# Shaping a minibinder for a Nocardia LGFP repeat

The target is an LGFP repeat from Nocardia: MARRKITTATALVATGLALTTAFATTAGARPIGPFDVGGAIEVKYDQAGGYNTFGNPITPELDANGGKFQAFERNNSIYWSLGTAAHQIGGAIRDKWGTVGWENSPLGFPITDEAVAKNNGRYNRFNGGDIYWSPATGAHIIWGSIRDTWLAAGAENGRYGYPTSDEYDHQGGKAQDFQGGRITWKP

The starting binder is: QEFFSGDYSAEEYLEMILKAIEILEDFEKGKIDIEEAKKQLKKMFEIMKKNKEGGLYLFVFKKIAYQYQKYFKDVFDFDEFIDFRQ

Modelled complex:
């Protein structure tokens, strides 16, 4: 059975020719620019807006800690695992997730696509927590007991608004700053 | 030094990504040893690191190499993975 990802892309690049979408297709995949996009990642690619959202892939499909991912030109990626399905993540939220180790972090894989929130904000939810972003605050991780308190207060729509910091050590416990104040947690 | 700055096309960066994947796959299959893999990956990492247009591809390169970090941490500055603001 032909190798679907690396061999196909390597052959296209090794020839030195301008890449074409019709050159190297495999069963269950479709060429988009220089690489095949297939399976659940292809379904998400099309569902989430295709070329307009993602542009061309800049990687083949690759392993990601037991799941798969593919990265794309427009600062977007799609990550898949058996337990989470395929989800879009990009921009500042993806960059923030990378600072803690992507899917290898306590957040794990995204379990939602990027979603719209109040005042042009965005968020993704993950196995282990969330990342919320707004133009005013940047991207910040919310998890654990502080996340539970914030959600109970109405999340970004509540009195606290968006997070303005990540969680930090505070008086033997943890704290996190928000537009509308600080939430603390003590063991 | 400046020989590499700003001279690489998007296609050339894609070739580097593909080559990095090939090197990692060959290493897993035992076709090359770890010292040869490190040598080749380090060369590409330094090219991408020095070139501002390479920033998107550097991020992807680091992500691809991350799953092998126990073998390659002396090739990559993994503290730089955490801080992209430098």
């Amino acid at each position: 059975m032909a190798r679907r990802k690396i061999t196909t892309a390597t052959a296209l690049v090794a020839t030195g020719l301008a890449l074409t979408t019709a050159f190297a297709t495999t069963a269950g995949a479709r060429p988009i620019g220089p690489f095949d996009v297939g399976g659940a990642i292809e379904v998400k690619y099309d569902q989430a807006g295709g070329y307009n959202t993602f542009g061309n892939p800049i990687t083949p499909e690759l392993d990601a800690n037991g799941g798969k991912f593919q990265a794309f030109e427009r600062n977007n990626s799609i990550y898949w695992s058996l337990g989470t399905a395929a989800h879009q993540i990009g921009g500042a939220i993806r960059d923030k997730w990378g600072t803690v180790g992507w899917e290898n972090s306590p957040l794990g894989f995204p379990i939602t696509d990027e979603a719209v929130a109040k005042n042009n904000g965005r968020y993704n939810r993950f196995n282990g927590g969330d990342i919320y972003w707004s133009p005013a605050t940047g991207a910040h991780i919310i998890w654990g007991s502080i996340r539970d308190t914030w959600l109970a207060a109405g999340a970004e729509n509540g009195r606290y608004g968006y997070p303005t910091s990540d969680e930090y050590d505070h008086q033997g416990g943890k704290a996190q700053d928000f537009q509308g104040g600080r939430i603390t947690w003590k063991p | 030094q400046e020989f590499f700055s700003g001279d690489y096309s998007a296609e050339e960066y894609l070739e580097m990504i593909l080559k990095a994947i090939e090197i990692l796959e060959d290493f897993e299959k035992g076709k090359i040893d770890i010292e040869e893999a490190k040598k080749q990956l380090k060369k590409m990492f330094e090219i991408m690191k020095k070139n501002k247009e390479g920033g998107l591809y550097l991020f992807v390169f680091k992500k691809i190499a991350y799953q092998y970090q126990k073998y390659f941490k002396d090739v990559f500055d993994f503290d730089e993975f955490i801080d992209f603001r430098q």

Structures and outcomes are computed, not measured: each change in binding reflects how a prediction model scores that candidate's interface.

## 1. L18H and I21F

In the binder's first helix, L18 rests on target F35, and I21 on target P60 and L62. What do L18H and I21F do?

The candidate is about level by the score, so the starting design remains the reference, the one to beat. The binder shifts, H18 finds no lasting partner and F21 only grazes target L62. These losses leave the tie unexplained.

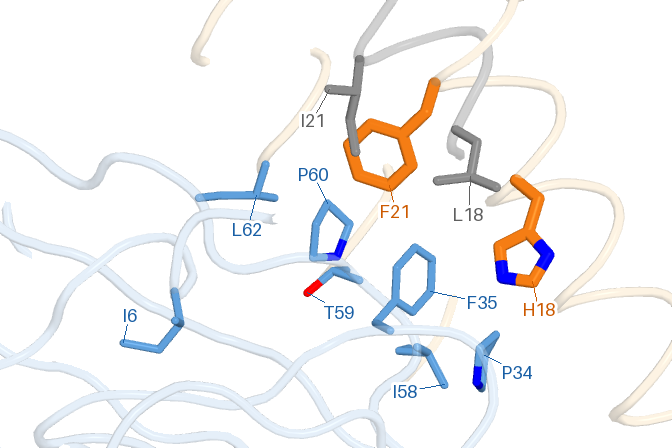
L18H and I21F near target F35, P60 and L62, with old side chains gray, new ones orange and target residues blue. Throughout, dashed lines are the polar contacts of just the one model drawn; the text goes by what most predictions agree on, which may be fewer bonds.

## 2. E25R

Binder E25, in the same helix, has no stable contact with the target. Does reversing its charge with E25R matter?

It does: the candidate is inferior by the score. The binder cannot be placed reliably, so contacts offer no explanation.

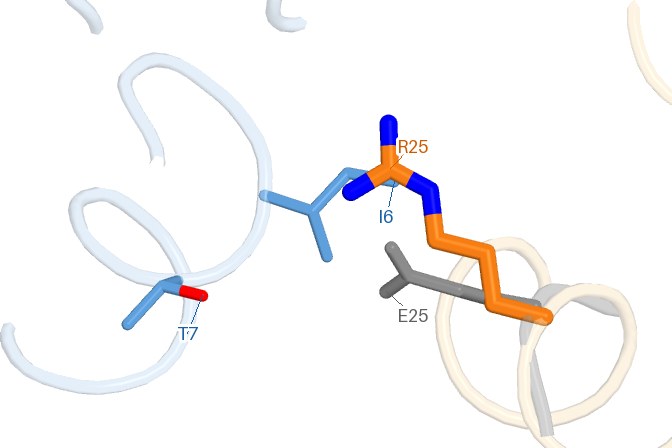
E25R overlaid on the reference pose, near target I6 and T7.

## 3. I17F and L56F

Binder I17 brushes target I58 and T59, while L56, in the third helix, lies against target I58 and E73. How do I17F and L56F fare?

They are inferior by the score, and the pose is uncertain. Either ring might crowd the surface around target I58.

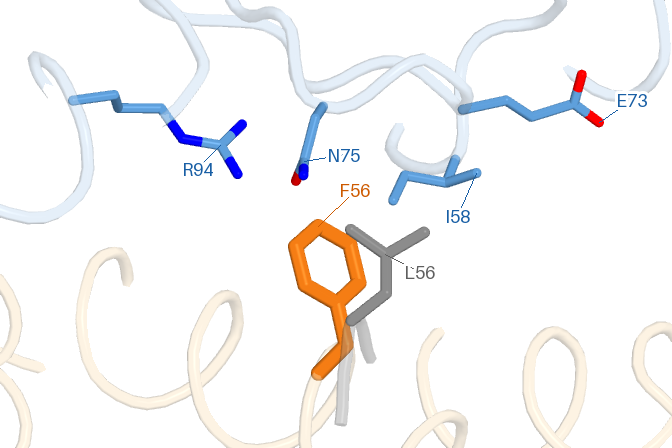
L56F overlaid on the reference pose, near target I58, E73, N75 and R94.

## 4. L56N and F59I

Binder L56 touches target I58 and E73, and nearby F59 leans on target R94 and W102. What about L56N with F59I?

Far superior by the score, this becomes the reference. N56 hydrogen-bonds to target R94 and the backbone of F72 and E73, and touches N75. I59 meets target D95 and W102, while binder V60 gains target A71 and binder K62 gains W102. The amide probably satisfies polar groups that leucine cannot, though the swaps share the credit.

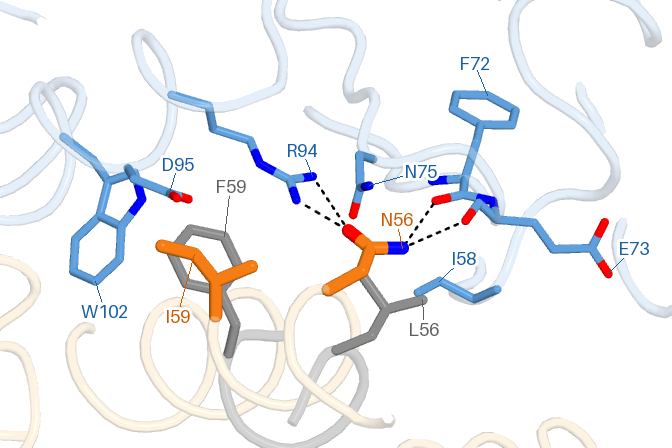
L56N and F59I among target F72, E73, N75, R94, D95 and W102.

## 5. E11G, L14F, Y57P and K62M

Binder E11 has no steady partner, L14 covers target P34, F35 and I58, Y57 touches target I58, and K62 target W102. What follows from E11G, L14F, Y57P and K62M?

By the score, the result is far inferior. The binder moves, F14 keeps only target F35, P57 loses contact and M62 merely skims W102. Glycine and proline may also destabilize their helices.

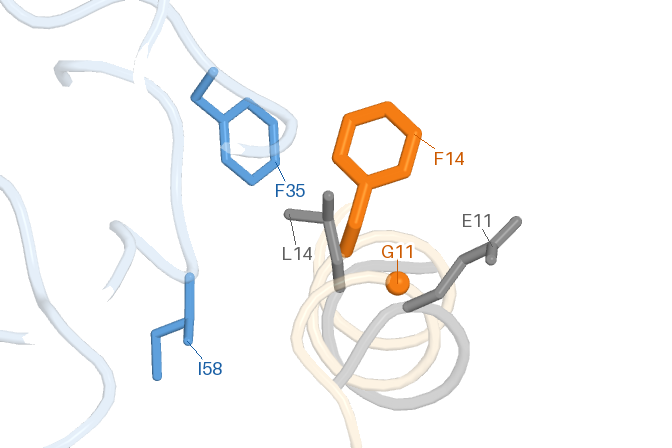
L14F and E11G near target F35 and I58, with the old binder overlaid on the new pose.

## 6. N56E and Y57F

Binder N56 bonds to target R94 and the F72 and E73 backbone, and Y57 rests on target I58. How do N56E and Y57F compare?

The pair is far inferior by the score. F57 keeps I58, and E56 forms a salt bridge with R94, but the backbone bonds vanish. Glutamate's charged side chain cannot donate hydrogen bonds, a plausible cause.

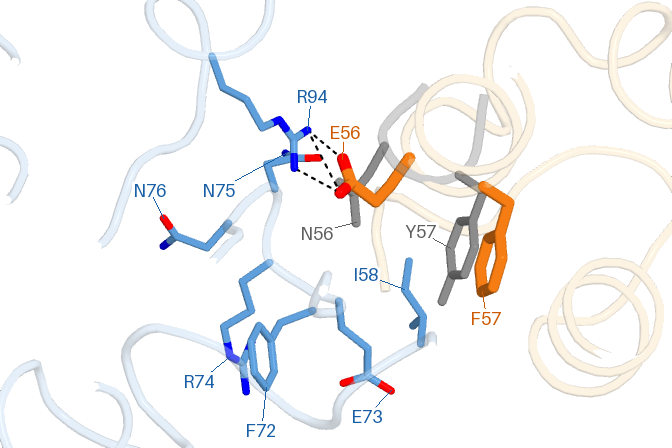
N56E and Y57F beside target I58, F72, E73 and R94.

## 7. L18R and G55K

Binder L18 sits on target F35, while G55, in the third helix, makes no lasting contact. What happens with L18R and G55K?

This candidate is superior by the score and takes over as the reference. R18 still lies on F35, and K55 forms a salt bridge with target D95. In a shifted pose, binder F81 reaches target V100 and G101, and F84 reaches target W143, though binder Q67 loses a bond to the target's D63 backbone. Both the charge pairing and the loop packing may contribute.

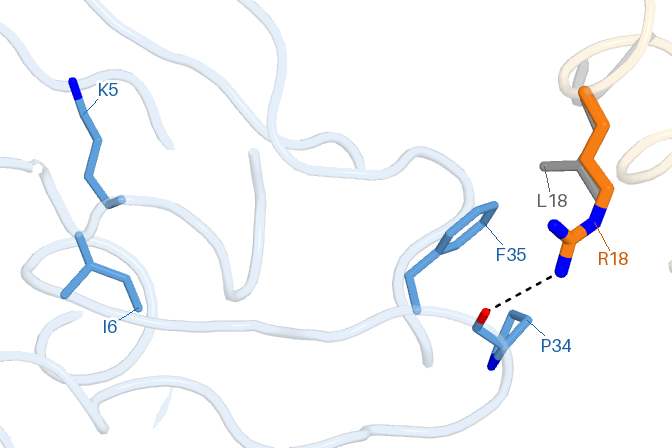
L18R beside target P34 and F35.

## 8. L14V

Binder L14 nestles against target P34, F35 and I58. What does shortening it with L14V do?

The swap proves superior by the score and joins the reference. V14 keeps the same partners, while binder I59 regains target D95 and F84 picks up target I141. A compact hydrophobic group probably lets the rest settle better.

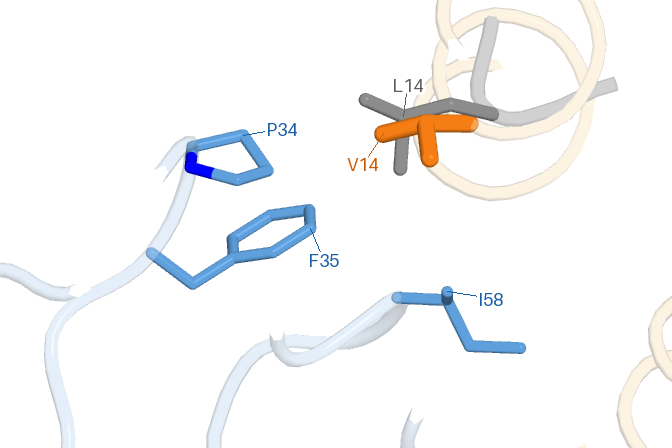
L14V against target P34, F35 and I58.

## 9. K63N and R85L

Binder K63, in the third helix, lies among target F69, Y79 and W102 and forms a salt bridge with E103. Binder loop residue R85 rests on target P106 and W143. Where do K63N and R85L lead?

To a candidate far inferior by the score. N63 hydrogen-bonds to Y79 and touches W102, but loses F69 and the salt bridge. The pose changes, and binder L85 and F84 lose their grip. Either set of losses could be responsible.

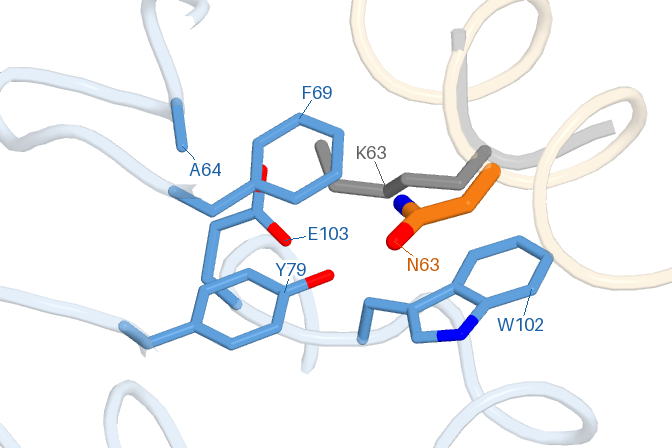
K63N among target F69, Y79, W102 and E103.

## 10. I47V and F81I

Binder I47, in the second helix, has no regular target partner, and loop residue F81 touches target V100 and G101. Do I47V and F81I change anything?

By the score they roughly tie, and the reference stands. I81 keeps both partners and adds target T99, suggesting that a ring is optional here.

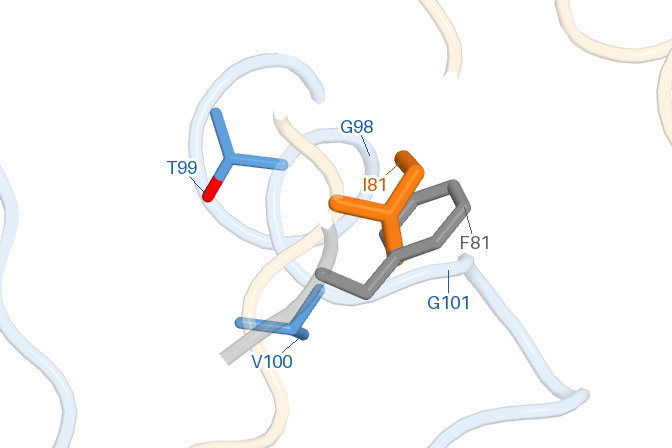
F81I beside target T99, V100 and G101.

## 11. V14A, I59R, Y66F and F81E

Binder V14 contacts target P34, F35 and I58; I59, target D95; Y66, target G101, W102 and N104; and F81, target V100 and G101. What comes of V14A, I59R, Y66F and F81E?

The combination is inferior by the score. R59 gains a salt bridge with D95, but the binder shifts, A14 scarcely reaches its patch, F66 loses N104 and E81 disengages. Lost packing seems to outweigh the new charge pair.

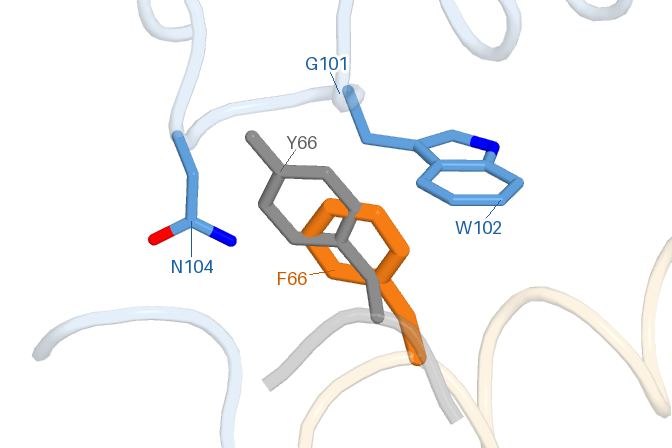
Y66F beside target G101, W102 and N104.

## 12. R18M, K62M, Y66Q and Q86D

Binder R18 touches target F35 and bonds to the P34 backbone. Binder K62 and Y66 share target W102, Y66 also meets G101 and N104, and terminal Q86 grazes target D169. How about R18M, K62M, Y66Q and Q86D?

They come out about even by the score, leaving the reference unchanged. M18 trades its bond for contact with target P60, M62 keeps W102, Q66 hydrogen-bonds to G101 and N104, and D86 is free. Gains may offset packing lost as the binder moves.

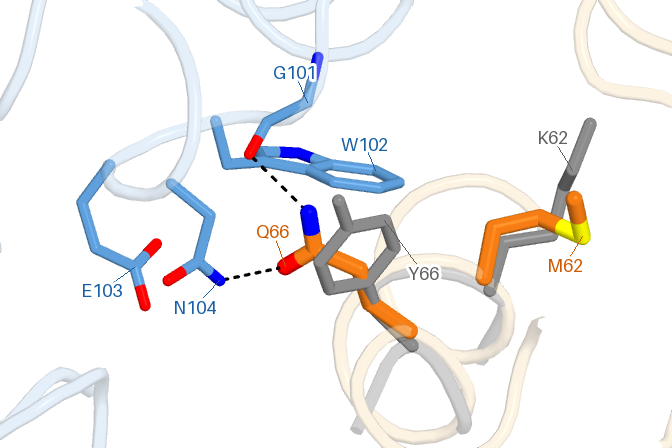
Y66Q and K62M around target G101, W102 and N104.

## 13. E53D

Binder E53, in the third helix, holds nothing on the target. What does E53D bring?

Essentially no change by the score, so the reference stays. D53 keeps the charge and likewise has no partner.

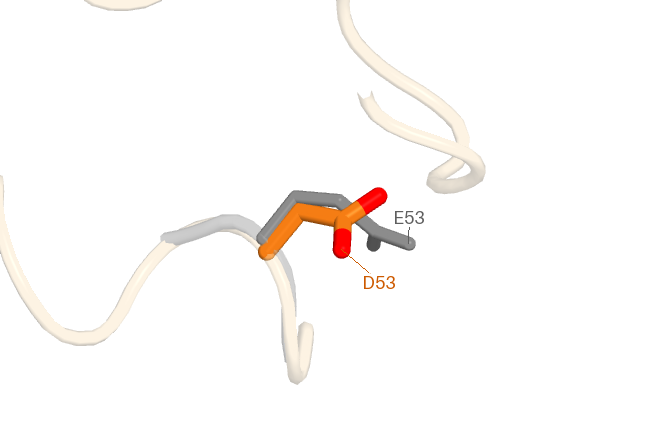
E53D, with the old binder overlaid on the new pose and no target residue close enough to draw.

## 14. K63Q and F81L

Binder K63 pairs with target E103 amid F69, Y79 and W102, and F81 touches target V100 and G101. What if the swaps are K63Q and F81L?

The result is inferior by the score. Q63 keeps the aromatic neighbors and hydrogen-bonds to Y79 and E103, while L81 holds only V100. Neutral bonds may not replace the salt bridge, though the loop swap clouds that reading.

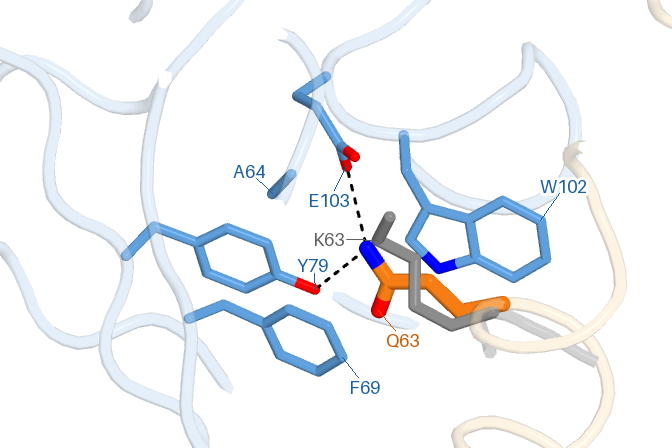
K63Q among target F69, Y79, W102 and E103.

## 15. N56L and R85Q

Binder N56 bonds to target F72, E73 and R94, and R85 lies on target P106 and W143. How do N56L and R85Q turn out?

Inferior by the score. L56 just brushes E73, and Q85 has no steady contact. This fits a preference for the amide at 56, without isolating it.

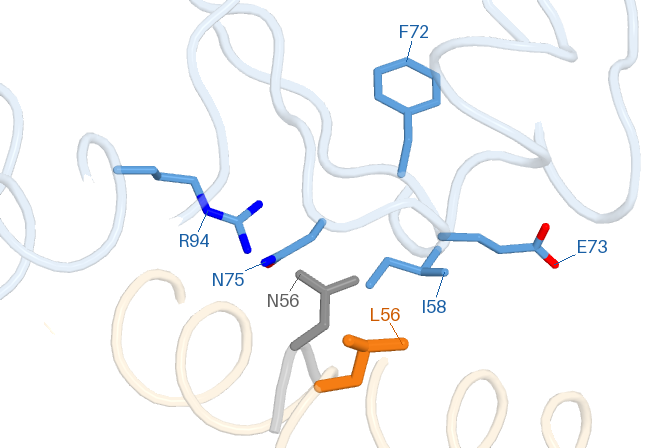
N56L near target F72, E73, N75 and R94.

## 16. Y71I, F72Y, D74G and F76V

Binder Y71, in the third helix, and F72, D74 and F76, in the following loop, make no sustained target contact. What do Y71I, F72Y, D74G and F76V do?

The candidate is superior by the score and becomes the reference. None of the new residues engages the target, but the pose shifts: binder K70 meets target N104, and F84 leaves target I141 and W143 for W102. The effect is presumably indirect, perhaps through a reshaped loop.

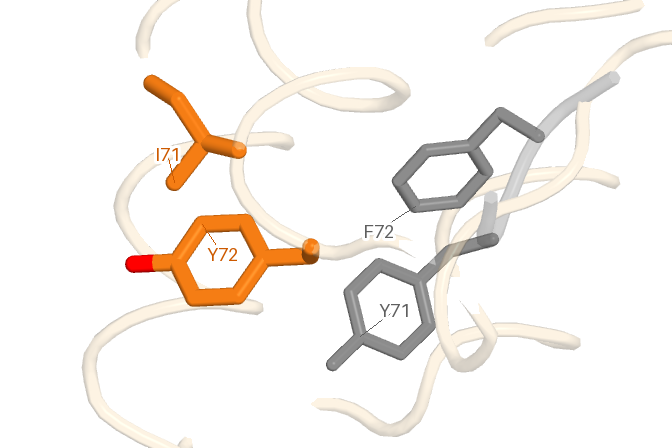
Y71I and F72Y, with the old binder overlaid on the new pose and no target residue close enough to draw.

## 17. K63P and Q67K

Binder K63 engages target F69, Y79, W102 and E103, and Q67, a turn along, touches target A64. What is the effect of K63P and Q67K?

By the score they are far inferior, and no dependable pose emerges. Proline removes the charge at 63 and probably distorts the helix, although K67 may contribute.

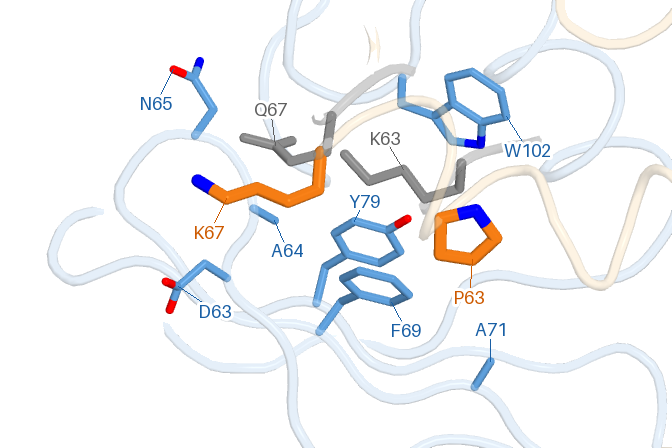
K63P and Q67K overlaid on the reference pose, near target A64, F69, Y79 and W102.

## 18. V14R, Q67F, K70E and Q86E

Binder V14 rests on target F35 and I58, Q67 on target A64 and K70 on target N104, while Q86 skims target T99. How do V14R, Q67F, K70E and Q86E fare?

This set is far inferior by the score, with the binder's placement uncertain. Arginine may suit the hydrophobic patch poorly, but no swap can be singled out.

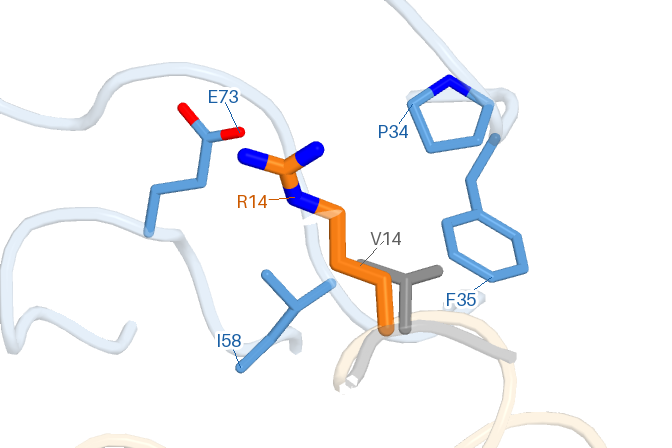
V14R overlaid on the reference pose, near target P34, F35 and I58.

## What the predictions favor

The best design is candidate 16, far superior to the start by the score, with a confidently predicted interface: QEFFSGDYSAEEYVEMIRKAIEILEDFEKGKIDIEEAKKQLKKMFEIMKKNKEGKNYLIVFKKIAYQYQKIYKGVVDFDEFIDFRQ

It carries L14V, L18R, G55K, L56N, F59I, Y71I, F72Y, D74G and F76V.

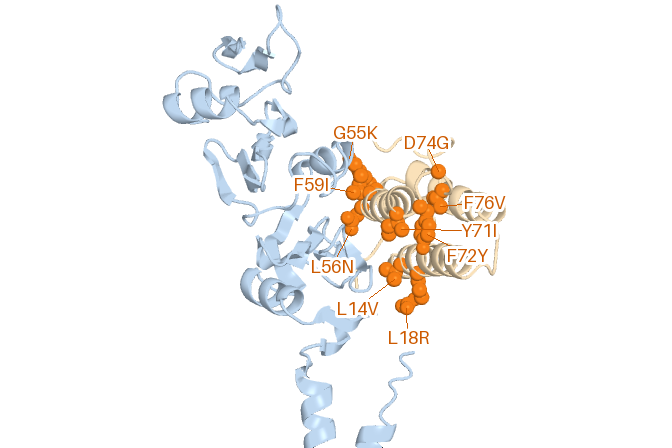
The whole final complex, with the target pale blue, the binder pale orange and side chains that differ from the start as orange spheres.

The binder's third helix carries most of the modelled interface. The predictions favor asparagine at 56, bonding to target R94 and the F72 and E73 backbone, and lysine at 63, crossing target F69, Y79 and W102 to reach E103. Around them, binder Y57, V60 and I64 provide hydrophobic packing on target I58, A71 and L62. Binder I59 meets target D95, while binder K62, Y66 and F84 gather around target W102.

In the first helix, valine at 14 suits target F35 and I58, the only gain traced to a single swap, and I21 covers target P60 and L62. Binder position 18 appears tolerant, and residues away from the interface can matter too.

The predictions disfavor proline in the third helix, losing the amide at 56 or the charge at 63, and tiny, aromatic or charged residues at 14, though each of these warnings rests on swaps made in combination.